Biochemist: The target is an 8-oxo-dGTP diphosphatase from Flavobacteriaceae: MINVVCGIIYKGDRIFIARRKAGKSMAGKWEFPGGKVERGESEEMALKRELLEELGMLVTVKNKLGSNVHAYKDFKINLVAYKCDFVNASFKLTDHDRFEWVTPKELLNYDLTAADIPLVELFV

The starting binder is a nanobody: QVQLQESGGGSVQAGGSLRLSCVASGSGGTVLSVDWYRQAPGKQRELVAGITSSGDTNYGDFVKGRFTISRDNAKNTVYLQMDSLKPEDTAVYYCAAVFLFPGEPLKMYWGHGTQVTVSS

Predicted complex (target, then binder):
Amino acid sequence: MINVVCGIIYKGDRIFIARRKAGKSMAGKWEFPGGKVERGESEEMALKRELLEELGMLVTVKNKLGSNVHAYKDFKINLVAYKCDFVNASFKLTDHDRFEWVTPKELLNYDLTAADIPLVELFV
Amino acid sequence: QVQLQESGGGSVQAGGSLRLSCVASGSGGTVLSVDWYRQAPGKQRELVAGITSSGDTNYGDFVKGRFTISRDNAKNTVYLQMDSLKPEDTAVYYCAAVFLFPGEPLKMYWGHGTQVTVSS
Repeated sequence: MINVVCGIIYKGDRIFIARRKAGKSMAGKWEFPGGKVERGESEEMALKRELLEELGMLVTVKNKLGSNVHAYKDFKINLVAYKCDFVNASFKLTDHDRFEWVTPKELLNYDLTAADIPLVELFV
Repeated sequence: QVQLQESGGGSVQAGGSLRLSCVASGSGGTVLSVDWYRQAPGKQRELVAGITSSGDTNYGDFVKGRFTISRDNAKNTVYLQMDSLKPEDTAVYYCAAVFLFPGEPLKMYWGHGTQVTVSS
């Protein structure tokens, strides 16, 4: 099982989502951004690092909201969600081609990855 | 060029106090946040405390009100006041900062670390 973190990133009453770019797995799907927890780092450290690397985004990582174990064909992930507050961003995207700031009600209008769909219940 | 310099580490008995300092500078850049992380041998690096340029703070769960992060913008210095120290607080403490440089992506810069040792 692979440990993955993601951010539920607030700017006011809106939450950040990003669309996976062509050439990536699940290209064109929307997600709460994050990544794998690497050896030697905590979940919060991994999330902060991943957001800087993927989006040029600085957040304050707040509380853990919950987790979801999601099975793919050949492996499982433990996806842990953290509430985050947006601080600043250069928006230098490496793995995504679009982003939006959306209200919680609008989230279900987006084609979220299967792993992320259950996370919506943690903060709606 | 970014420079982060930690100071204030040392040895103290359980129940004692230490104040760590981080001086963060970078010509042409603005400091957006400063965090303190710690790492004990064989353990993962974990967040202790952070403060943003707007004064928003956050703390690792293990802190439980014992530590306070603050900043002095005139000196480009962030302080970590550590009270009620326990032997399990023994670790290397690292300052980490995010700078905004015009036209550049945000990234995190790290200091060398300062040792804190708490004896029972």

Where do they meet?

Structural biologist: Every structure and binding effect here is computed, not measured, and numbering runs sequentially along each chain. The site spans a target helix bearing Glu44, Met45, Lys48 and Leu52, strands bearing Leu58, Thr60, Val87 and Asn88, and nearby loops. The binder brings all three CDRs and part of its framework.

Biochemist: Binder Thr57, in CDR2, grazes target Lys62. Would Thr57→Leu strengthen binding?

Structural biologist: No, predicted binding stays about the same. Leu57 hydrogen-bonds to Lys62 through its backbone, which needs no particular side chain. Thr57 stays.

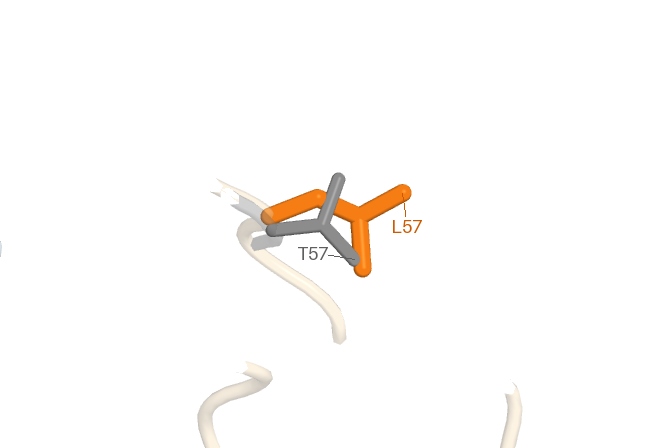
Thr57→Leu, with the old side chain gray and the new one orange; target residues, blue in these close-ups, are too distant to appear here. Each close-up shows one of several predicted models, with close polar atoms joined by dashes; a bond that most other predictions lack is treated as absent in the text.

Biochemist: Leu100, in CDR3, only brushes target Asn88. Does Leu100→Lys leave binding better or worse?

Structural biologist: Better, by prediction, so it joins the best design so far. Lys100 hydrogen-bonds to Asn88, though binder Arg45 loses a backbone hydrogen bond to target Ser42. A flexible donor probably suits that polar amide better than leucine does.

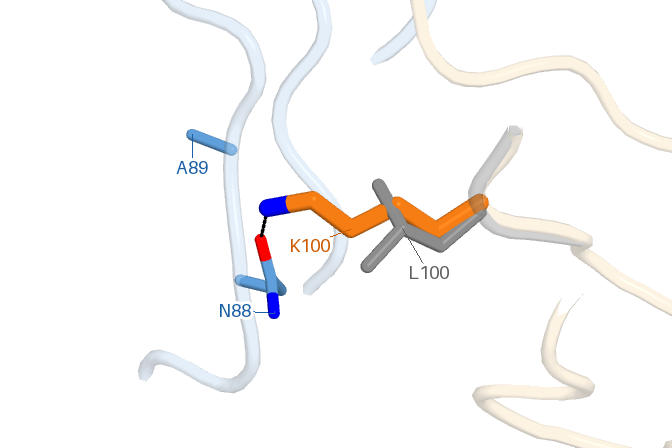
Leu100→Lys beside target Asn88 and Ala89.

Biochemist: CDR3's Leu106 lies against target Gly56, Asn88 and Ala89, with a backbone hydrogen bond to Ser90. Where does Leu106→Ile stand?

Structural biologist: Behind the best design so far in the predictions. Ile106 moves toward target Leu52, Gly56, Met57 and Leu58, giving up the Asn88–Ser90 stretch. Branching nearer the backbone may be what redirects it.

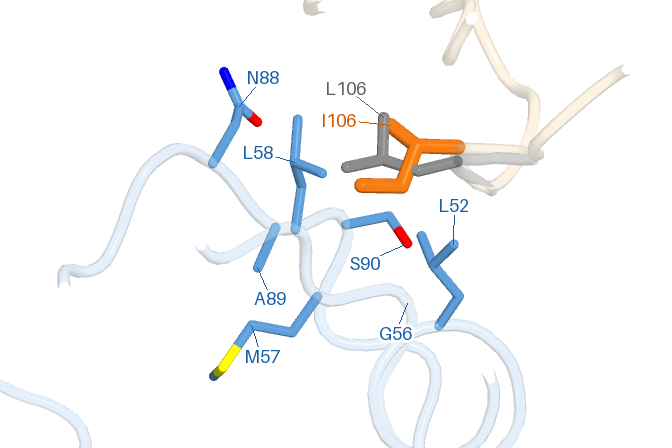
Leu106→Ile with target Leu52, Gly56 to Leu58, and Asn88 to Ser90.

Biochemist: Ser33, in CDR1, lightly touches target Lys48 and Leu58. Suppose we introduce Ser33→Leu?

Structural biologist: Predicted binding weakens greatly. Leu33 rests on target Leu58, but the binder's Lys100 hydrogen bond goes, as does its packing on target Thr60 and Gly56. The added bulk seems to displace neighboring contacts.

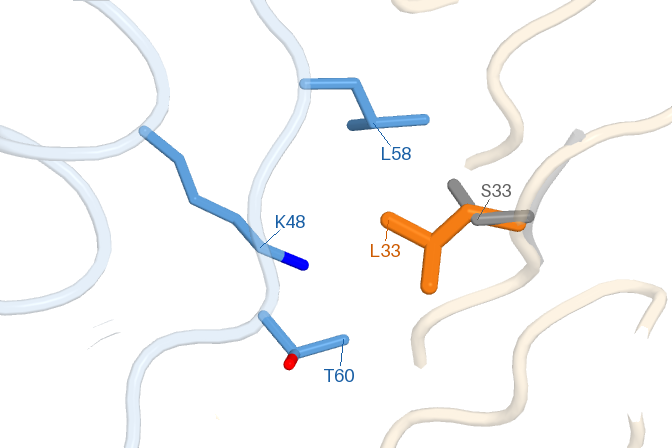
Ser33→Leu near target Lys48, Leu58 and Thr60.

Biochemist: Val98, in CDR3, rests on target Leu58. Would Val98→Tyr strengthen binding?

Structural biologist: No, it is predicted to change little, so valine stays. The ring also reaches target Lys48 and Leu52, and the Ser42 bond returns. Losing the Lys100 hydrogen bond and some packing by binder Leu106 and Met108 may cancel that gain.

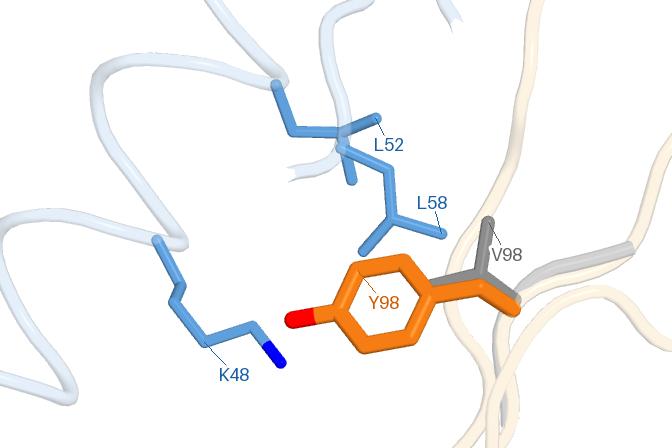
Val98→Tyr against target Lys48, Leu52 and Leu58.

Biochemist: CDR1's Val34 has no steady target contact. Is Val34→Thr better or worse?

Structural biologist: Neither; modelled binding looks about equal. The similarly shaped threonine makes no steady contact either, and is not kept.

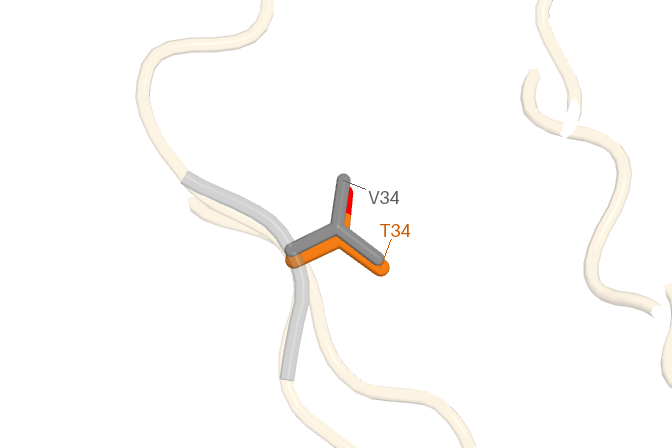
Val34→Thr, with no target residue near enough to draw.

Biochemist: In CDR3, Val98 meets target Leu58, Glu104 grazes Ser90, and Pro105 lies against Lys92. Where does Val98→Tyr/Glu104→Gly/Pro105→Arg stand?

Structural biologist: Ahead in the predictions, and all three carry forward. Tyr98 covers target Lys48 and Leu58, Gly104 still grazes Ser90, and Arg105 has no steady partner. The Ser42 bond returns, while binder Met108 leaves the helix. Tyrosine alone made little difference, so the other changes probably matter, perhaps by relaxing the loop or making it more positive.

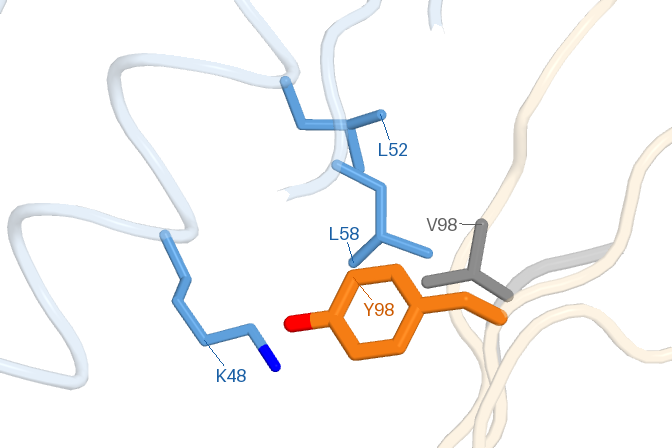
Val98→Tyr in this variant, with target Lys48, Leu52 and Leu58.

Biochemist: CDR1's Gly29 has no steady contact, and CDR2's Asn58 sits on target Thr60. What would happen with Gly29→Ala/Asn58→Val?

Structural biologist: Predicted binding improves, making this the best design so far. Ala29 stays clear, and Val58 may suit the methyl group of Thr60. Framework Tyr37 now packs against and hydrogen-bonds to target Glu44, although binder Asp35 also nears that like charge and framework contacts with target Gly40 and Glu41 loosen. Neither change can be credited alone.

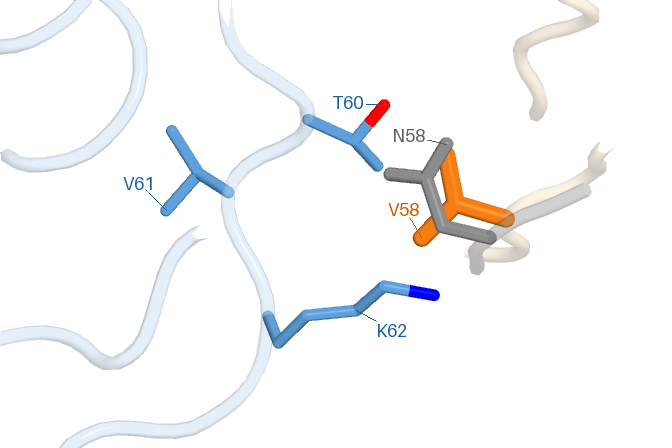
Asn58→Val near target Thr60, Val61 and Lys62.

Biochemist: CDR1's Asp35 forms a salt bridge with target Lys48 near Glu44, Lys100 bonds to Asn88, and Gly104 skims Ser90. Would Asp35→Tyr/Lys100→Met/Gly104→Arg strengthen binding?

Structural biologist: No, it is predicted to weaken sharply. The binder docks differently, with Tyr35 on target Ile117, Met100 grazing Leu122, and Arg104 bonding to the backbone of Leu65, Ser67 and Leu122. Removing the salt bridge and hydrogen bond together plausibly unmoors it.

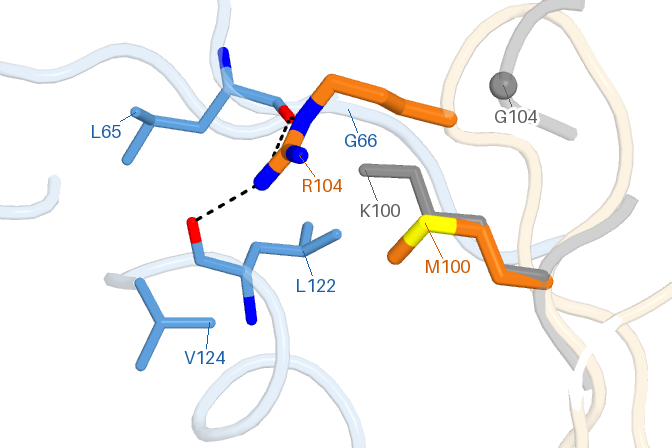
Gly104→Arg and Lys100→Met, with the old binder overlaid on the new pose, near target Leu65, Gly66, Leu122 and Val124.

Biochemist: Take Lys100 again, hydrogen-bonded to target Asn88. Is Lys100→Arg better or worse?

Structural biologist: About equal, as modelled. Arg100 keeps that bond and also reaches the backbone of target Ala89. Either long, positive donor seems adequate, and lysine stays.

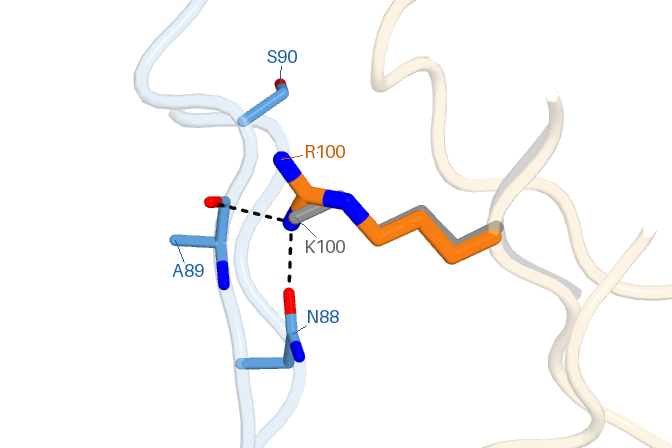
Lys100→Arg beside target Asn88, Ala89 and Ser90.

Biochemist: CDR2's Thr52 touches target Val87, while Tyr98 now spans target Lys48, Leu52 and Leu58. Where does Thr52→Met/Tyr98→Ile stand?

Structural biologist: Far behind in the predictions, with no reliable placement on the target. Methionine might crowd Val87, or isoleucine might cover too little, but there are no trustworthy contacts to tell us.

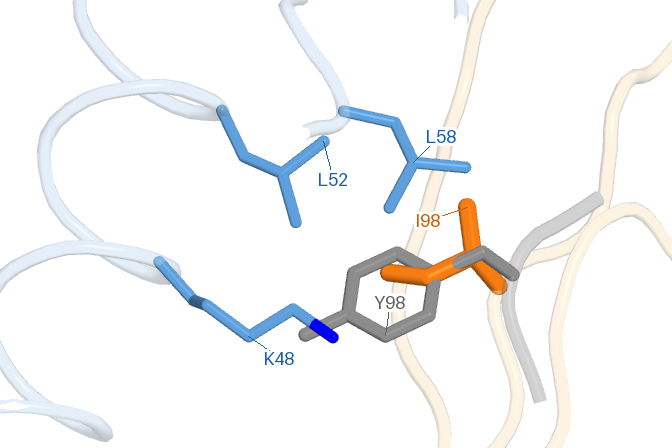
Tyr98→Ile with target Lys48, Leu52 and Leu58.

Biochemist: Binder Val58 meets target Thr60, Tyr98 covers the patch around Leu52, and Gly104 grazes Ser90. Suppose we introduce Val58→Arg/Tyr98→Phe/Gly104→Gln?

Structural biologist: Expected binding drops steeply. The pose shifts: Arg58 engages target Val61, Phe98 keeps Lys48 and Leu58 but loses Leu52, and Gln104 only skims the surface. Binder Tyr37 lets go of Glu44, and Leu106 of Ser90. That shift may be the cost, though no single change can be blamed.

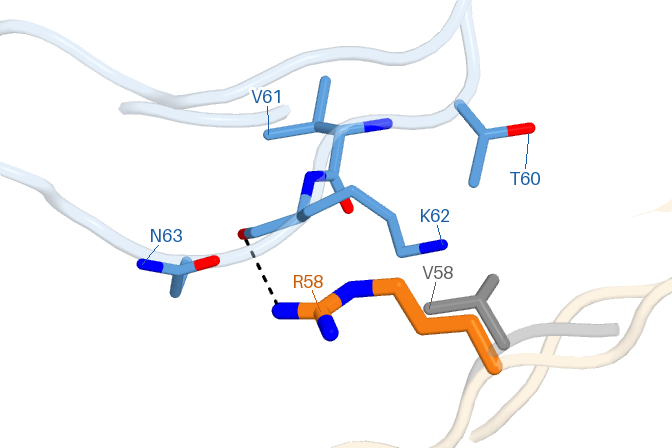
Val58→Arg near target Thr60, Val61, Lys62 and Asn63.

Biochemist: Beside Tyr98 on its patch and Gly104 near target Ser90, Leu106 lies along Asn88, Ala89 and Ser90. Would Tyr98→Phe/Gly104→Leu/Leu106→Phe strengthen binding?

Structural biologist: No, the prediction is much weaker, and no dependable pose emerges. Extra bulk at 104 and 106 may keep CDR3 from settling, but that is conjecture.

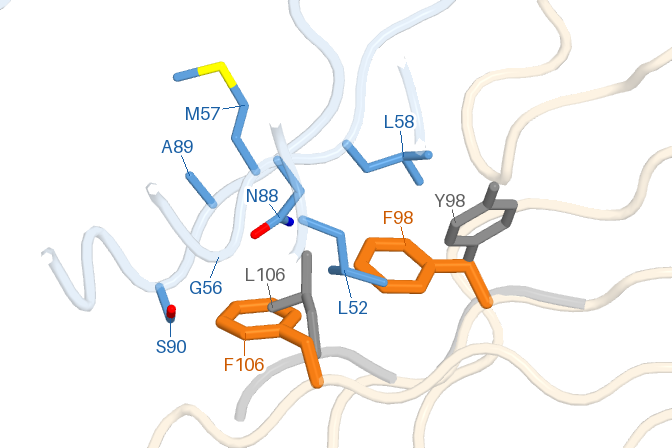
Leu106→Phe and Tyr98→Phe overlaid on the earlier pose, near target Leu52, Gly56 to Leu58, and Asn88 to Ser90.

Biochemist: CDR1's Leu32 nestles against target Leu58 and Asn88, and Gly104 brushes Ser90. Is Leu32→Ala/Gly104→Ala better or worse?

Structural biologist: Much worse, by prediction. The binder takes a different pose, where Ala32 only grazes target Leu52 and Ala104 has no steady contact. Either lost hydrophobic packing or a stiffer loop could be responsible.

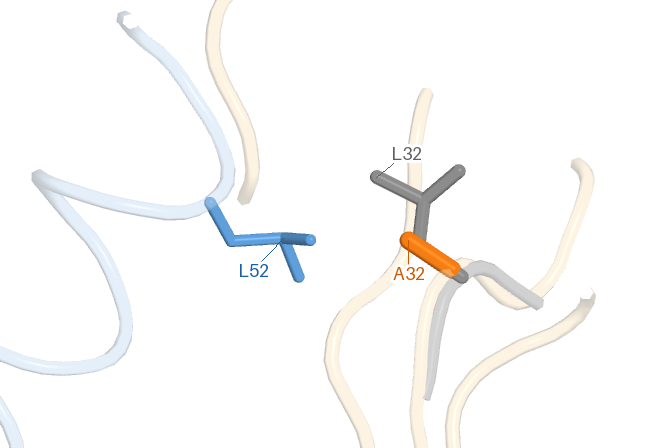
Leu32→Ala, with the old binder overlaid on the new pose, near target Leu52.

Biochemist: Leu32 has those same partners, and Arg105 has no steady one. Where does Leu32→Glu/Arg105→Trp stand?

Structural biologist: Far behind in predicted binding. Glu32 still touches target Leu58 and hydrogen-bonds to Asn88, while Trp105 finds no steady partner. The framework regains contacts at target Glu41 and Ser42, but Tyr37 loses Glu44. A carboxylate beside leucine may be costly, though the tryptophan could also contribute.

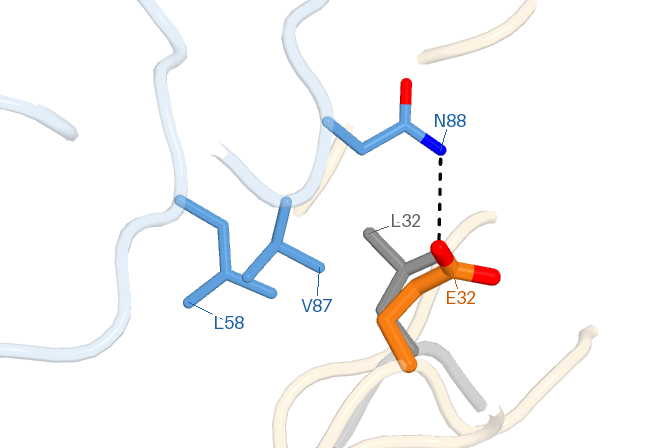
Leu32→Glu near target Leu58, Val87 and Asn88.

Biochemist: Tyr98 lies across target Lys48, Leu52 and Leu58. What would Tyr98→Gln do on its own?

Structural biologist: Predicted binding falls greatly, leaving no convincing pose. A polar amide is probably a poor cover for two leucines and the hydrocarbon stem of a lysine.

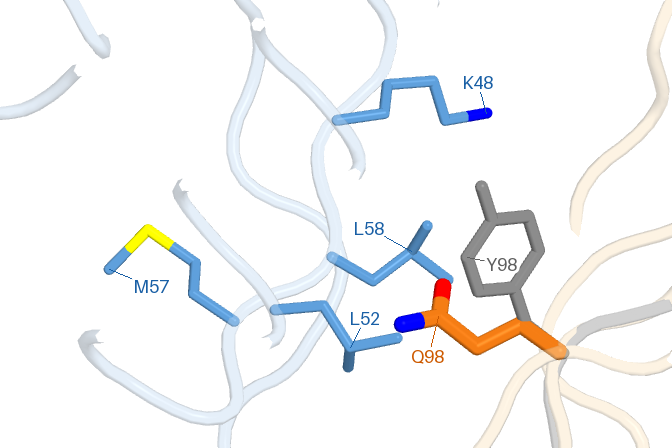
Tyr98→Gln overlaid on the earlier pose, with target Lys48, Leu52, Met57 and Leu58.

Biochemist: Asp35 pairs with target Lys48 close to Glu44, and binder Val58 sits on Thr60. Would Asp35→Gln/Val58→Asn strengthen binding?

Structural biologist: No, it is predicted to be far weaker, and the binder cannot be placed with confidence. Earlier designs docked with Asn58, so I suspect the lost salt bridge, although this variant does not isolate it.

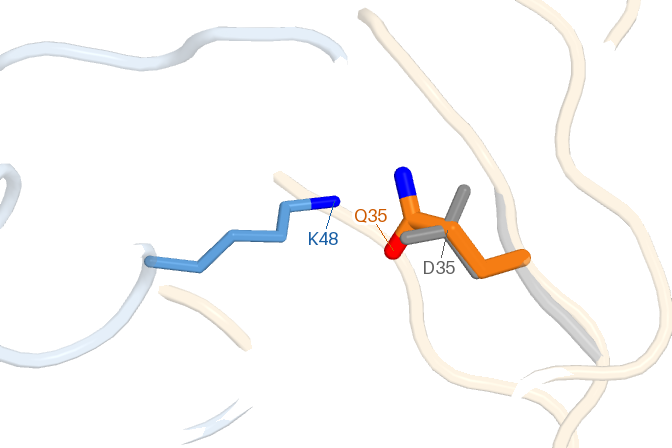
Asp35→Gln overlaid on the earlier pose, beside target Lys48.

Biochemist: Back to Tyr98, over target Lys48, Leu52 and Leu58. Is Tyr98→Trp better or worse?

Structural biologist: Much worse in the predictions, again without a reliable pose. Valine and tyrosine have both been accommodated here, so the larger double ring may simply not fit.

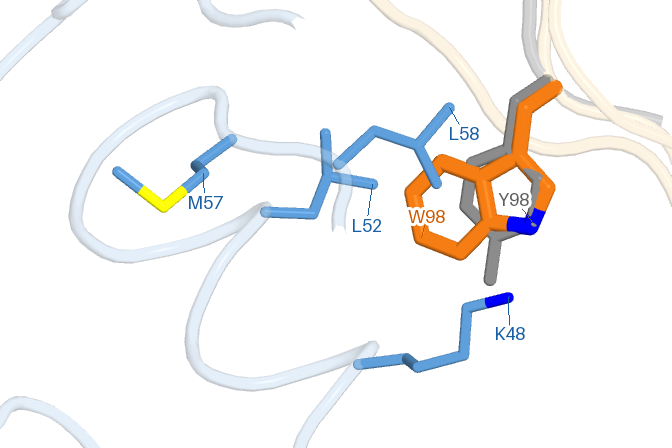
Tyr98→Trp with target Lys48, Leu52, Met57 and Leu58.

Biochemist: Which design comes out best overall?

Structural biologist: The one carrying Gly29→Ala/Asn58→Val/Val98→Tyr/Leu100→Lys/Glu104→Gly/Pro105→Arg. It is predicted to bind far better than the start, with a confidently modelled interface. Its sequence is: QVQLQESGGGSVQAGGSLRLSCVASGSGATVLSVDWYRQAPGKQRELVAGITSSGDTVYGDFVKGRFTISRDNAKNTVYLQMDSLKPEDTAVYYCAAYFKFPGGRLKMYWGHGTQVTVSS

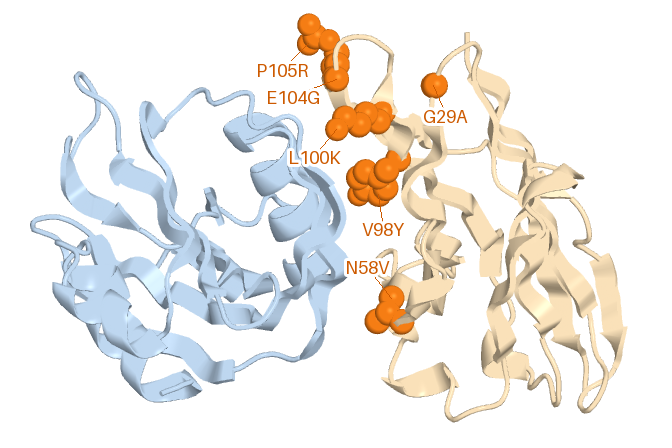
The final complex, with the target pale blue, the binder pale orange, and side chains that differ from the start as orange spheres.

Biochemist: So what does this target want from a binder?

Structural biologist: The predictions favor hydrophobic cover for target Leu52 and Leu58, with polar partners around it. Binder Leu32 and Tyr98 supply that cover, Asp35 pairs with target Lys48, and lysine or arginine at 100 donates a hydrogen bond to target Asn88. Binder Leu106 follows the target's Asn88–Ser90 stretch, while the compact Thr52 and Val58 meet target Val87 and Thr60. From the framework, Tyr37 engages target Glu44 and joins Arg45 and Trp110 around target Met45.

They disfavor leucine in place of the small Ser33, isoleucine at 106, and glutamine or tryptophan at 98. Replacing Leu32, Asp35 or Gly104 also fares badly, though only ever alongside other changes, so keeping those is a more tentative lesson.